The site on this DUF4254 domain-containing protein from Nocardia posed a problem of mixed chemistry. Its helices displayed tryptophan and leucine side chains among charged residues, beside a short loop with exposed backbone. A binder had to cover the nonpolar surface without burying polar groups unpaired.

The target sequence was: MIAIGPTADLPSKYQLLHACRGSVPAGHPLLDGAHRLAVLHARRWSSDRDGVDVVDQARTLLIAELDRWVTGRFPPAHGAASIHTETLGAVIDRLAYYTAAAEAAPNAAELRCLWRKLGELAVAYSDLAAEVRRGVRRLPGCS

The starting binder, a 113-residue nanobody, was: QVQLQESGGGLVQAGGSLRLSCAASGNTSIINIMGWYRQAPGKEREFVAAINRRGTTAYADSVKGRFTISRDNAKNTVYLQMNSLKPEDTAVYYCASLGGDYWGQGTQVTVSS

Predicted structure:
Amino acid sequence: MIAIGPTADLPSKYQLLHACRGSVPAGHPLLDGAHRLAVLHARRWSSDRDGVDVVDQARTLLIAELDRWVTGRFPPAHGAASIHTETLGAVIDRLAYYTAAAEAAPNAAELRCLWRKLGELAVAYSDLAAEVRRGVRRLPGCS
Amino acid sequence: QVQLQESGGGLVQAGGSLRLSCAASGNTSIINIMGWYRQAPGKEREFVAAINRRGTTAYADSVKGRFTISRDNAKNTVYLQMNSLKPEDTAVYYCASLGGDYWGQGTQVTVSS
Repeated sequence: MIAIGPTADLPSKYQLLHACRGSVPAGHPLLDGAHRLAVLHARRWSSDRDGVDVVDQARTLLIAELDRWVTGRFPPAHGAASIHTETLGAVIDRLAYYTAAAEAAPNAAELRCLWRKLGELAVAYSDLAAEVRRGVRRLPGCS
Repeated sequence: QVQLQESGGGLVQAGGSLRLSCAASGNTSIINIMGWYRQAPGKEREFVAAINRRGTTAYADSVKGRFTISRDNAKNTVYLQMNSLKPEDTAVYYCASLGGDYWGQGTQVTVSS
């Protein structure tokens, strides 16, 4: 499936967090991707070693798919952008992980830690998205 | 769209109790994981308590054993029961969603000595 986004813009951190929590997004590639990543993270916890490898391969391909959409829609400005160590797809993957983990956390220490980390990461997403939208940062290539 | 409305704040003597409520309207899935923060004058906003989908609760060390967070899913409401209140608990208390995208307007709690 080719992700073609007619909406033109990057989703808000709220939209992404909502998609991670199991809402069915209306066709935005990054929201659909966030939901699919959250499902993969949940599957990962119930998997053996071979199943973990399959899930991680699927996540890697999905992250790359999201990053291709971002680069195609928001190409970085030449010479004005710095190279970023983390892509939007990678940040969305981490949002999906922390959301799923916080919702399922079995104890107070984990919940408190994940709650704080997720809040910090959501702000970091908003900052990175603003820079990508303006072409201020050059995203790293695939590896 | 989610709206969060706090209530239950007020003036209370040290050692007393208050119960805060946070009613959510709109997309009710957000109440599956909610928390409370507080901000005293001249201080940063600090975490107080959280509750998740499983009913797991977490508390700041400063309130552990005195405060209890709970949820009523039928009413889409999260509560903070505050017992053995101390003057240092004086603050504006906010309910918030996971990730901090939605905040209530805040409710003032003042604990007199």

Residues were numbered sequentially along each chain, not by an antibody scheme, and all edits were made in the binder. Every structure and every shift in binding came from computation, not from experiment.

## Design 1: D101N

In the starting binder, Asp101 of CDR3 rested against the target's Tyr14 and Leu17. Replacing it with asparagine was predicted to improve binding, and D101N was carried forward. Asn101 hydrogen-bonded to the target's Lys13 and Gly119 backbone, and through its own backbone to Tyr14. Elsewhere, the binder's Asn32 gained a hydrogen bond to target Glu103. A neutral amide probably suited this partly nonpolar spot because it can both donate and accept hydrogen bonds and costs less to bury than a carboxylate.

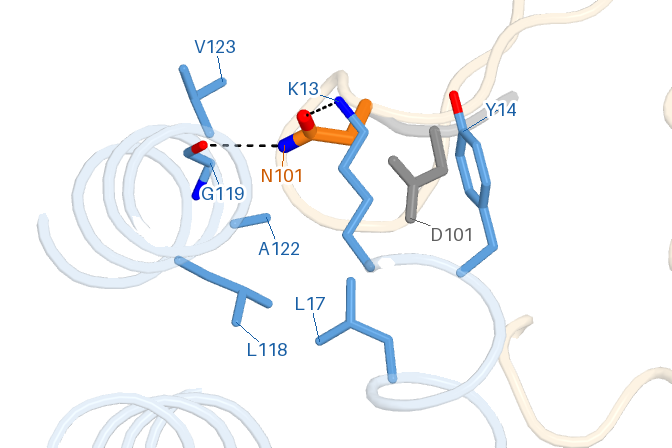
D101N, with the old side chain in gray, the new one in orange, and target residues including Lys13, Tyr14 and Gly119 in blue. Throughout, dashed lines are the polar contacts of just the one model drawn; some don't hold up in repeat predictions, and the text doesn't count them.

## Design 2: T56R

Thr56 in CDR2 hydrogen-bonded to the backbone of target Ala105 and touched Asn107 and Leu111. With arginine there, predicted affinity decreased sharply, and the edit was dropped. No reliable complex emerged, but a long, charged side chain may not have fitted against this target loop.

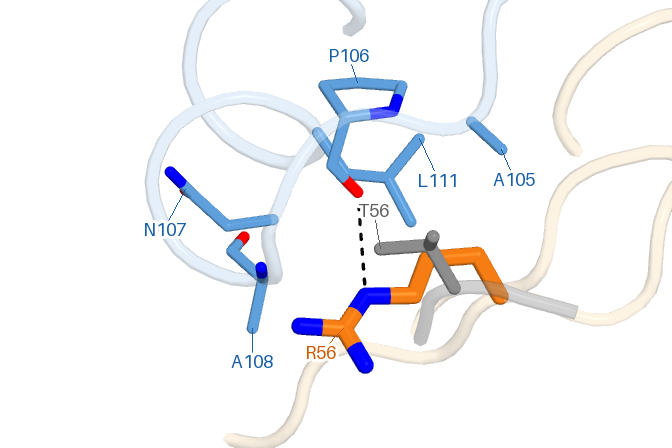
T56R beside target Ala105, Asn107 and Leu111.

## Design 3: Y59W and S97I

Tyr59 in CDR2 hydrogen-bonded through its backbone to target Arg112, while Ser97 in CDR3 only grazed target Trp115. The pair was predicted to be tolerated, without gain, and was not kept. Both contacts persisted, as might be expected when neither relied much on the side chain.

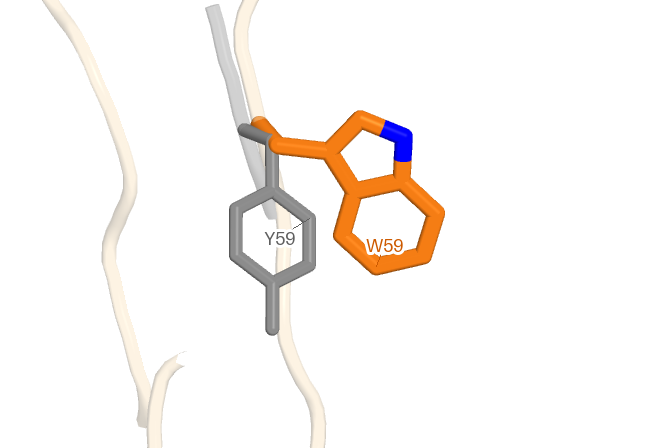
Y59W, with no target residue close enough to draw.

## Design 4: N27S and A50K

Asn27 in CDR1 made marginal contact with the target's His18, and Ala50 in CDR2 lay against its Trp115. This design was a far poorer predicted binder and was discarded. Its placement was uncertain. Lysine may have crowded the tryptophan and buried a charge, although neither edit was tested alone.

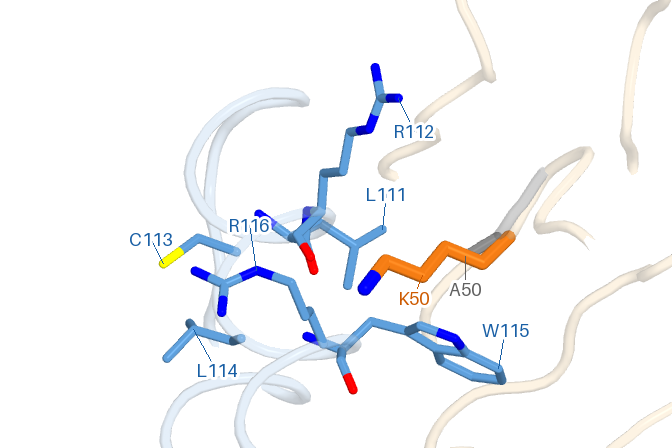
A50K laid onto the earlier design's pose, near target Leu111, Arg112 and Trp115.

## Design 5: T56L and G100T

These edits replaced Thr56, which met the target's Ala105, Asn107 and Leu111, and CDR3's Gly100, at the fringe of target Trp115. Together they were predicted to be severely damaging and were set aside. No dependable pose was found. Added bulk at either position could have been responsible.

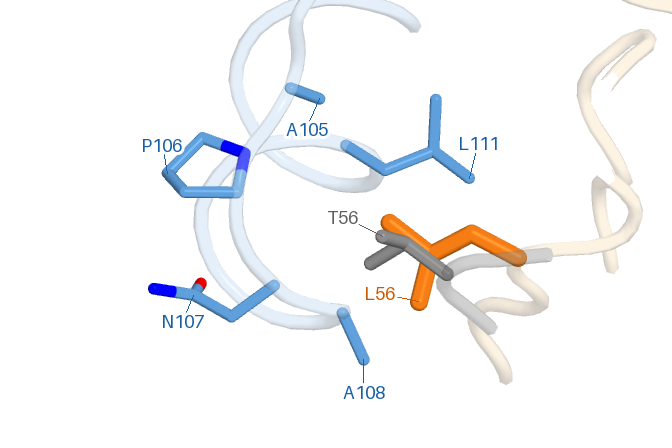
T56L beside the target's Ala105 to Ala108 and Leu111.

## Design 6: G100W

Gly100, which only brushed target Trp115, was changed to tryptophan. The edit was predicted to impair binding greatly, so glycine stayed. The complex could not be modelled with confidence. There may have been no room beside the target helix, or CDR3 may have needed a backbone shape that glycine adopts most easily.

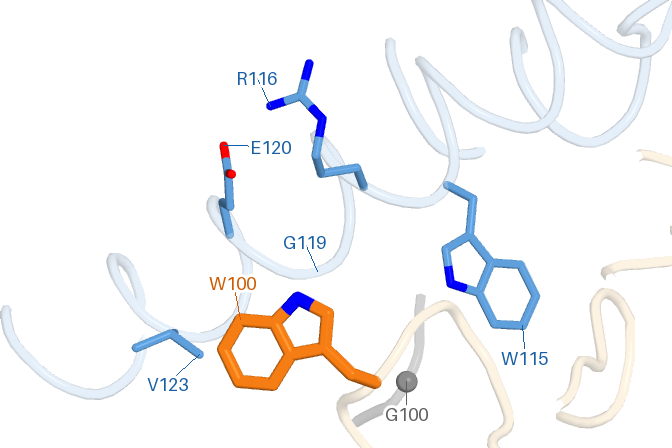
G100W near target Trp115, Arg116 and Gly119.

## Design 7: I51V and R54H

In CDR2, Ile51 scarcely reached target Leu111, while Arg54 lay against target Ala104 and hydrogen-bonded to its backbone. Predicted affinity decreased steeply, and both edits were dropped. His54 touched the target's Glu103 instead of Ala104. The binder's Asn32 and Ile33 lost interactions with Glu103, and its Arg53 approached the like-charged target Arg21. This wider rearrangement may explain the loss, but it could not be traced to one edit.

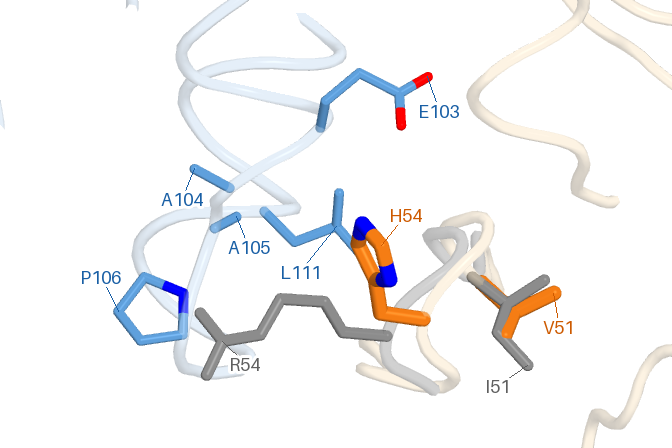
R54H and I51V near target Glu103, Ala104 and Leu111.

## Design 8: I33V and R53P

Ile33 in CDR1 contacted the target's Ala102, Glu103 and Trp115. Arg53 in CDR2, initially salt-bridged to Glu103, no longer had a steady partner. The double edit was predicted to boost binding and became the best design so far. Val33 kept all three contacts, and Pro53 settled against Glu103. Valine may have fitted more comfortably, or proline may have stiffened the loop.

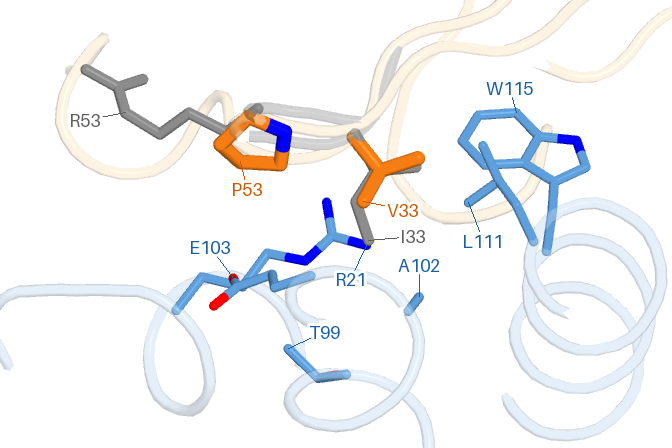
I33V and R53P with target Ala102, Glu103 and Trp115.

## Design 9: N32L, G35F, T56D and G100R

The binder's Asn32 hydrogen-bonded to target Glu103 and touched Arg21, Thr56 met the target loop at Ala105 to Asn107, and Gly35 and Gly100 both skimmed target Trp115. The combination was predicted to diminish binding drastically and was not retained. No credible pose resulted. Large side chains replacing two glycines, a lost hydrogen bond and a charge near target Leu111 were all plausible causes.

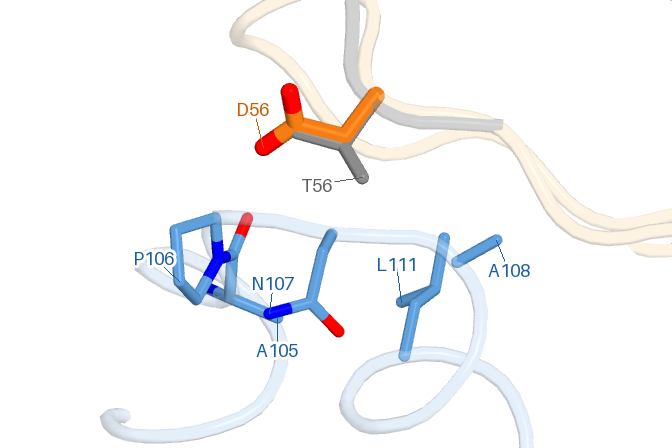
T56D laid onto the earlier design's pose, beside target Ala105, Pro106, Asn107 and Leu111.

## Design 10: I30V, I31T, T56V and T57A

In CDR1, Ile30 touched target His18 and Ile31 had no steady contact. In CDR2, Thr56 hydrogen-bonded to the backbone of target Ala105, and Thr57 lay at the margin of target Ala108 and Leu111. The result was a better predicted binder, and all four edits were carried forward.

Val56 gave up the hydrogen bond but still packed against the target's Pro106, Asn107 and Leu111. Val30 stayed on His18, the binder's Ser29 gained a hydrogen bond to target Ser23, and its Ala50 regained contact with Trp115. Valine's threonine-like shape suggested that fit mattered more than the hydroxyl at position 56, though no single edit could be credited.

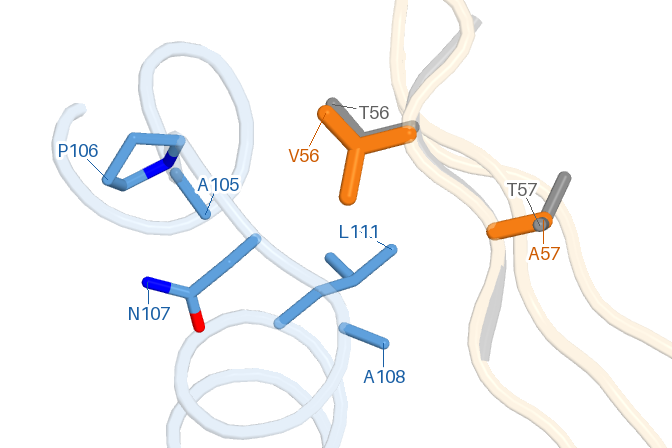
T56V and T57A beside target Pro106, Asn107, Ala108 and Leu111.

## Design 11: R54L

The binder's Arg54 still touched target Ala104 and hydrogen-bonded to its backbone. Leucine left predicted affinity essentially unchanged and was not adopted. Leu54 kept the packing without the hydrogen bond, so the loss of that bond was unlikely to explain design 7 by itself.

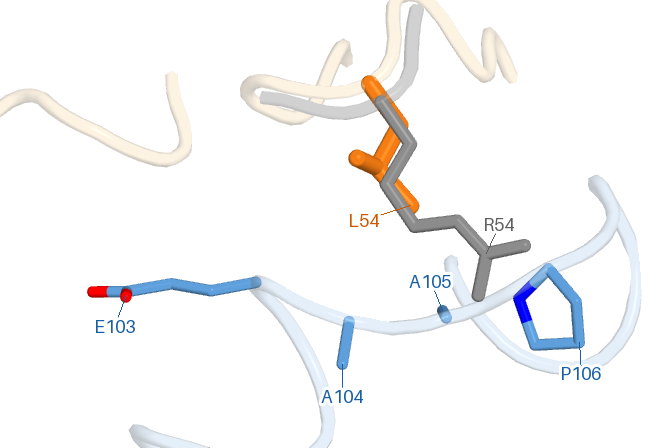
R54L next to target Glu103, Ala104 and Pro106.

## Design 12: S29D, S97T, L98E and G99S

Ser29 hydrogen-bonded to target Ser23. In CDR3, Leu98 rested on target Leu17, while Ser97 and Gly99 lightly touched target Trp115. The set was predicted to impair binding and was dropped. Ser99 gained a hydrogen bond to the Trp115 backbone, but Asp29 lost the one to Ser23, and the binder's Asn101 lost its bond to target Gly119. Placing the charge of Glu98 against a leucine may have added to the cost.

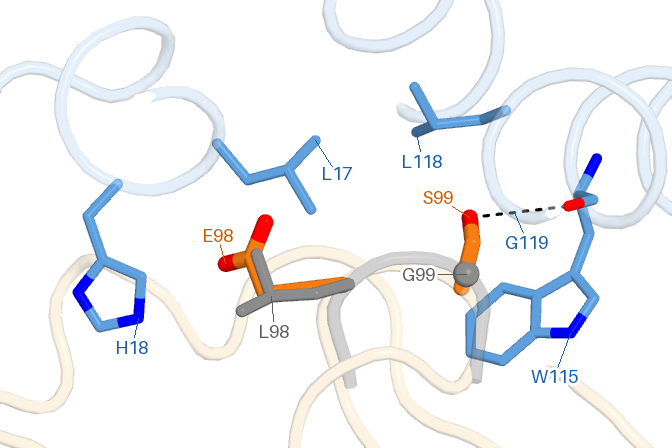
L98E and G99S with target Leu17, Trp115 and Leu118.

## Design 13: S29E, N52V, A96E and N101S

Asn52 in CDR2 hydrogen-bonded to the backbone of the target's Ala102, Glu103 and Ala105. Ser29 bonded to target Ser23, Asn101 to target Lys13, Tyr14 and Gly119, and Ala96 grazed target Trp115. These edits were predicted to be highly damaging, and none was kept. The pose was unreliable, so the cause stayed uncertain, but valine's side chain cannot form the hydrogen bonds that Asn52 made.

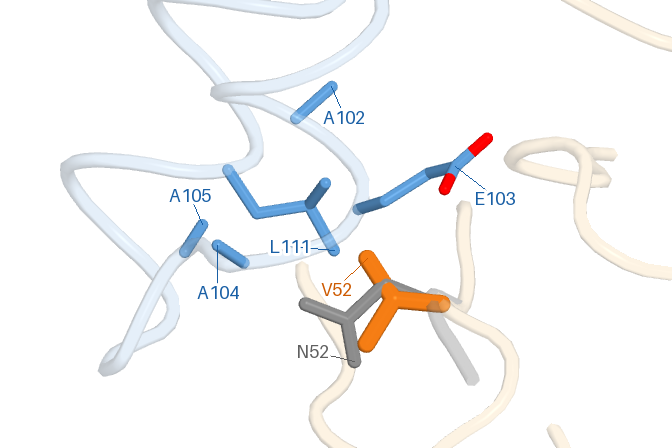
N52V laid onto the earlier design's pose, near target Ala102, Glu103 and Ala105.

## Design 14: V30I and A58V

Val30 touched the target's His18, and Ala58 in CDR2 sat against its Ala108 and Arg112. With both enlarged, predicted affinity decreased, and the smaller residues stayed. Val58 added contact with target Leu111, but Ile30 left His18, and the binder's Ser29 and Asn32 lost their hydrogen bonds. The extra bulk may have nudged CDR1 out of position.

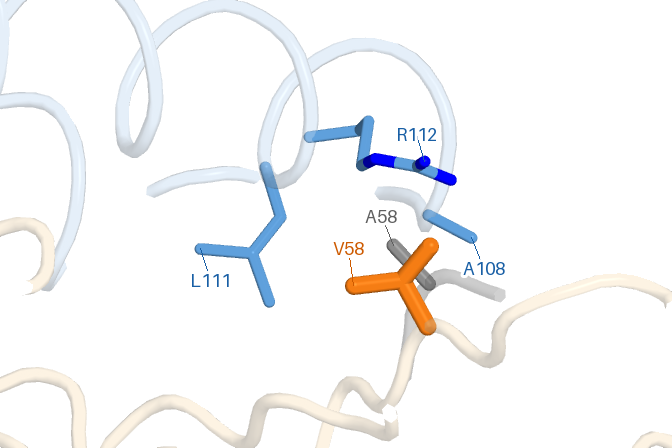
A58V against target Ala108, Leu111 and Arg112.

## Design 15: Y59E

By this stage, the binder's Tyr59 had no steady contact with the target. Glutamate was predicted to be tolerated but offered no advantage and was not kept. It found no partner either, consistent with a side chain outside the interface.

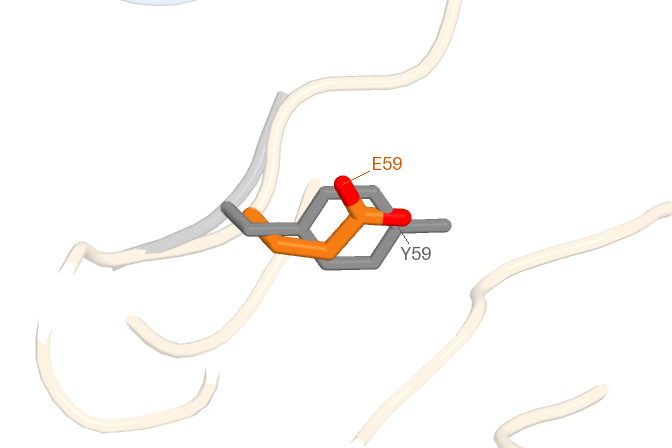
Y59E, with no target residue near enough to be shown.

## Design 16: S29G, N32R, N52T and A57R

The binder's Ser29, Asn32 and Asn52 hydrogen-bonded to target Ser23, Glu103 and the backbone around Glu103, respectively, while Ala57 barely met target Ala108 and Leu111. This was a poorer predicted binder and was set aside. All those hydrogen bonds disappeared, Thr52 kept only its contact with Leu111, and Arg32 lay close to target Arg21. Lost polar pairing and charge repulsion probably both contributed.

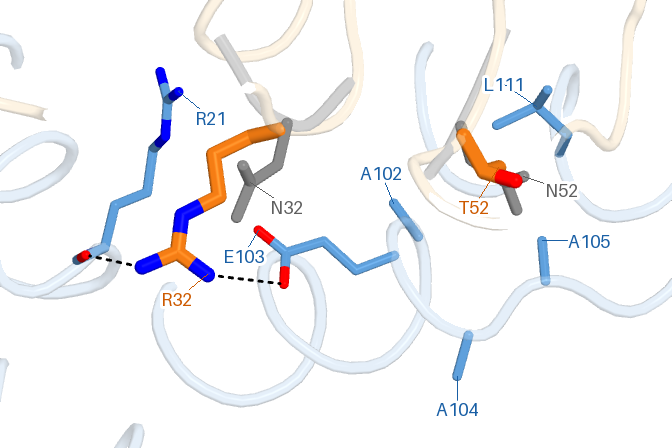
N52T and N32R with target Arg21, Ala102, Glu103 and Leu111.

## Design 17: P53R

Pro53, which lay against target Glu103, was returned to arginine. Predicted affinity hardly moved, and proline was retained. Arg53 only brushed Glu103 and did not restore the salt bridge. This hinted that I33V mattered more in design 8, although the surrounding sequence had since changed.

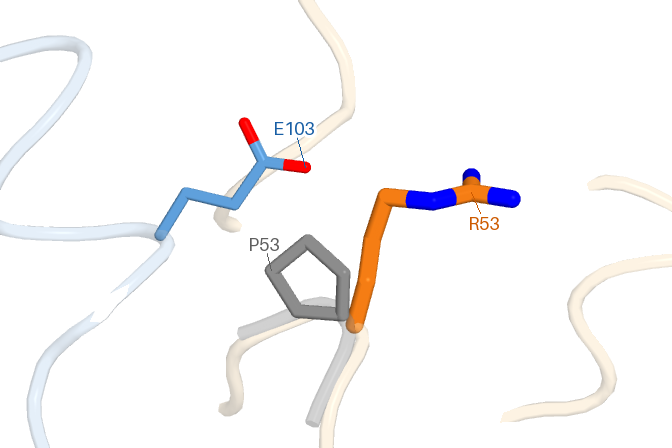
P53R beside target Glu103.

## Design 18: V30M and L98Q

The binder's Val30 and Leu98 contacted the target's His18 and Leu17, respectively. The pair was predicted to be neutral for binding and was not adopted. Met30 reached target Leu17, His18 and Arg21, whereas Gln98 made only glancing contacts and the binder's Ser29 and Asn101 lost hydrogen bonds. The gains and losses may have cancelled.

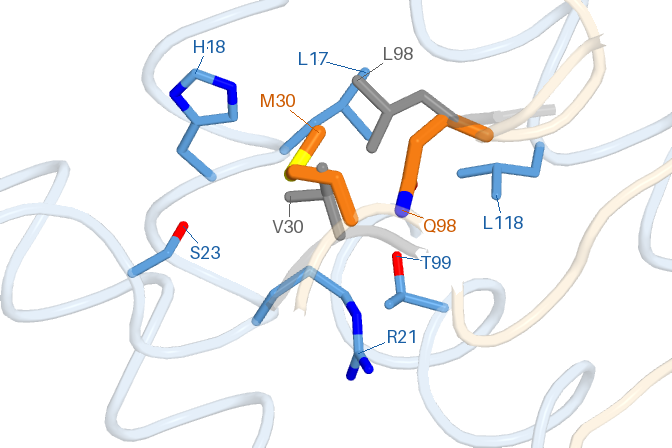
L98Q and V30M with target Leu17, His18 and Arg21.

## The best design and the target's preferences

Design 10 was the best overall. It carried I30V, I31T, I33V, R53P, T56V, T57A and D101N, had a confidently modelled interface, and was a far better predicted binder than the start.

Its sequence was: QVQLQESGGGLVQAGGSLRLSCAASGNTSVTNVMGWYRQAPGKEREFVAAINPRGVAAYADSVKGRFTISRDNAKNTVYLQMNSLKPEDTAVYYCASLGGNYWGQGTQVTVSS

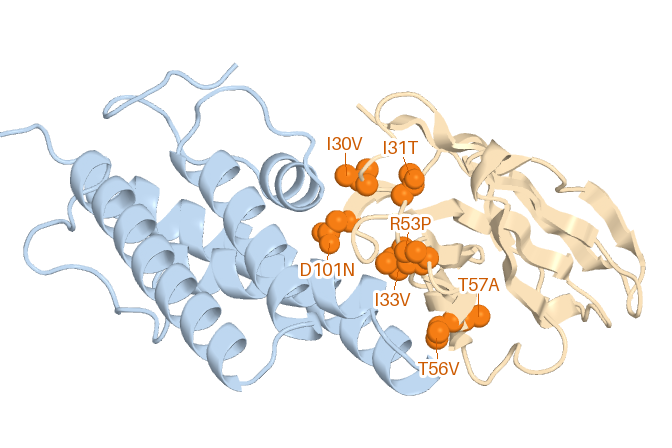
The final complex, with the target in pale blue, the binder in pale orange and side chains that differ from the start as orange spheres.

The predictions favored surrounding the target's Trp115 with the binder's compact Val33 and Ala50 and its aromatic framework residues Tyr37 and Phe47, although the last two were never varied. They also favored neutral amides at the polar contacts: Asn52 for the target backbone at Ala102, Glu103 and Ala105, Asn32 for the Glu103 side chain, and Asn101 near Lys13, Tyr14 and Gly119. Of these, only Asn101 was supported by an isolated edit.

Modest nonpolar side chains suited the remaining patches, with binder Val56 on target Pro106 and Leu111, Ala58 on Ala108, Val30 on His18, and Leu98 on Leu17. Binder positions 53, 54 and 59 accepted some quite different side chains with little predicted effect.

The clearest features to avoid were arginine at binder position 56 and tryptophan in place of Gly100. Less directly, the predictions argued against bulk or charge next to target Trp115, positive charge near target Arg21, acid against target Leu17, and removal of the binder's Asn52.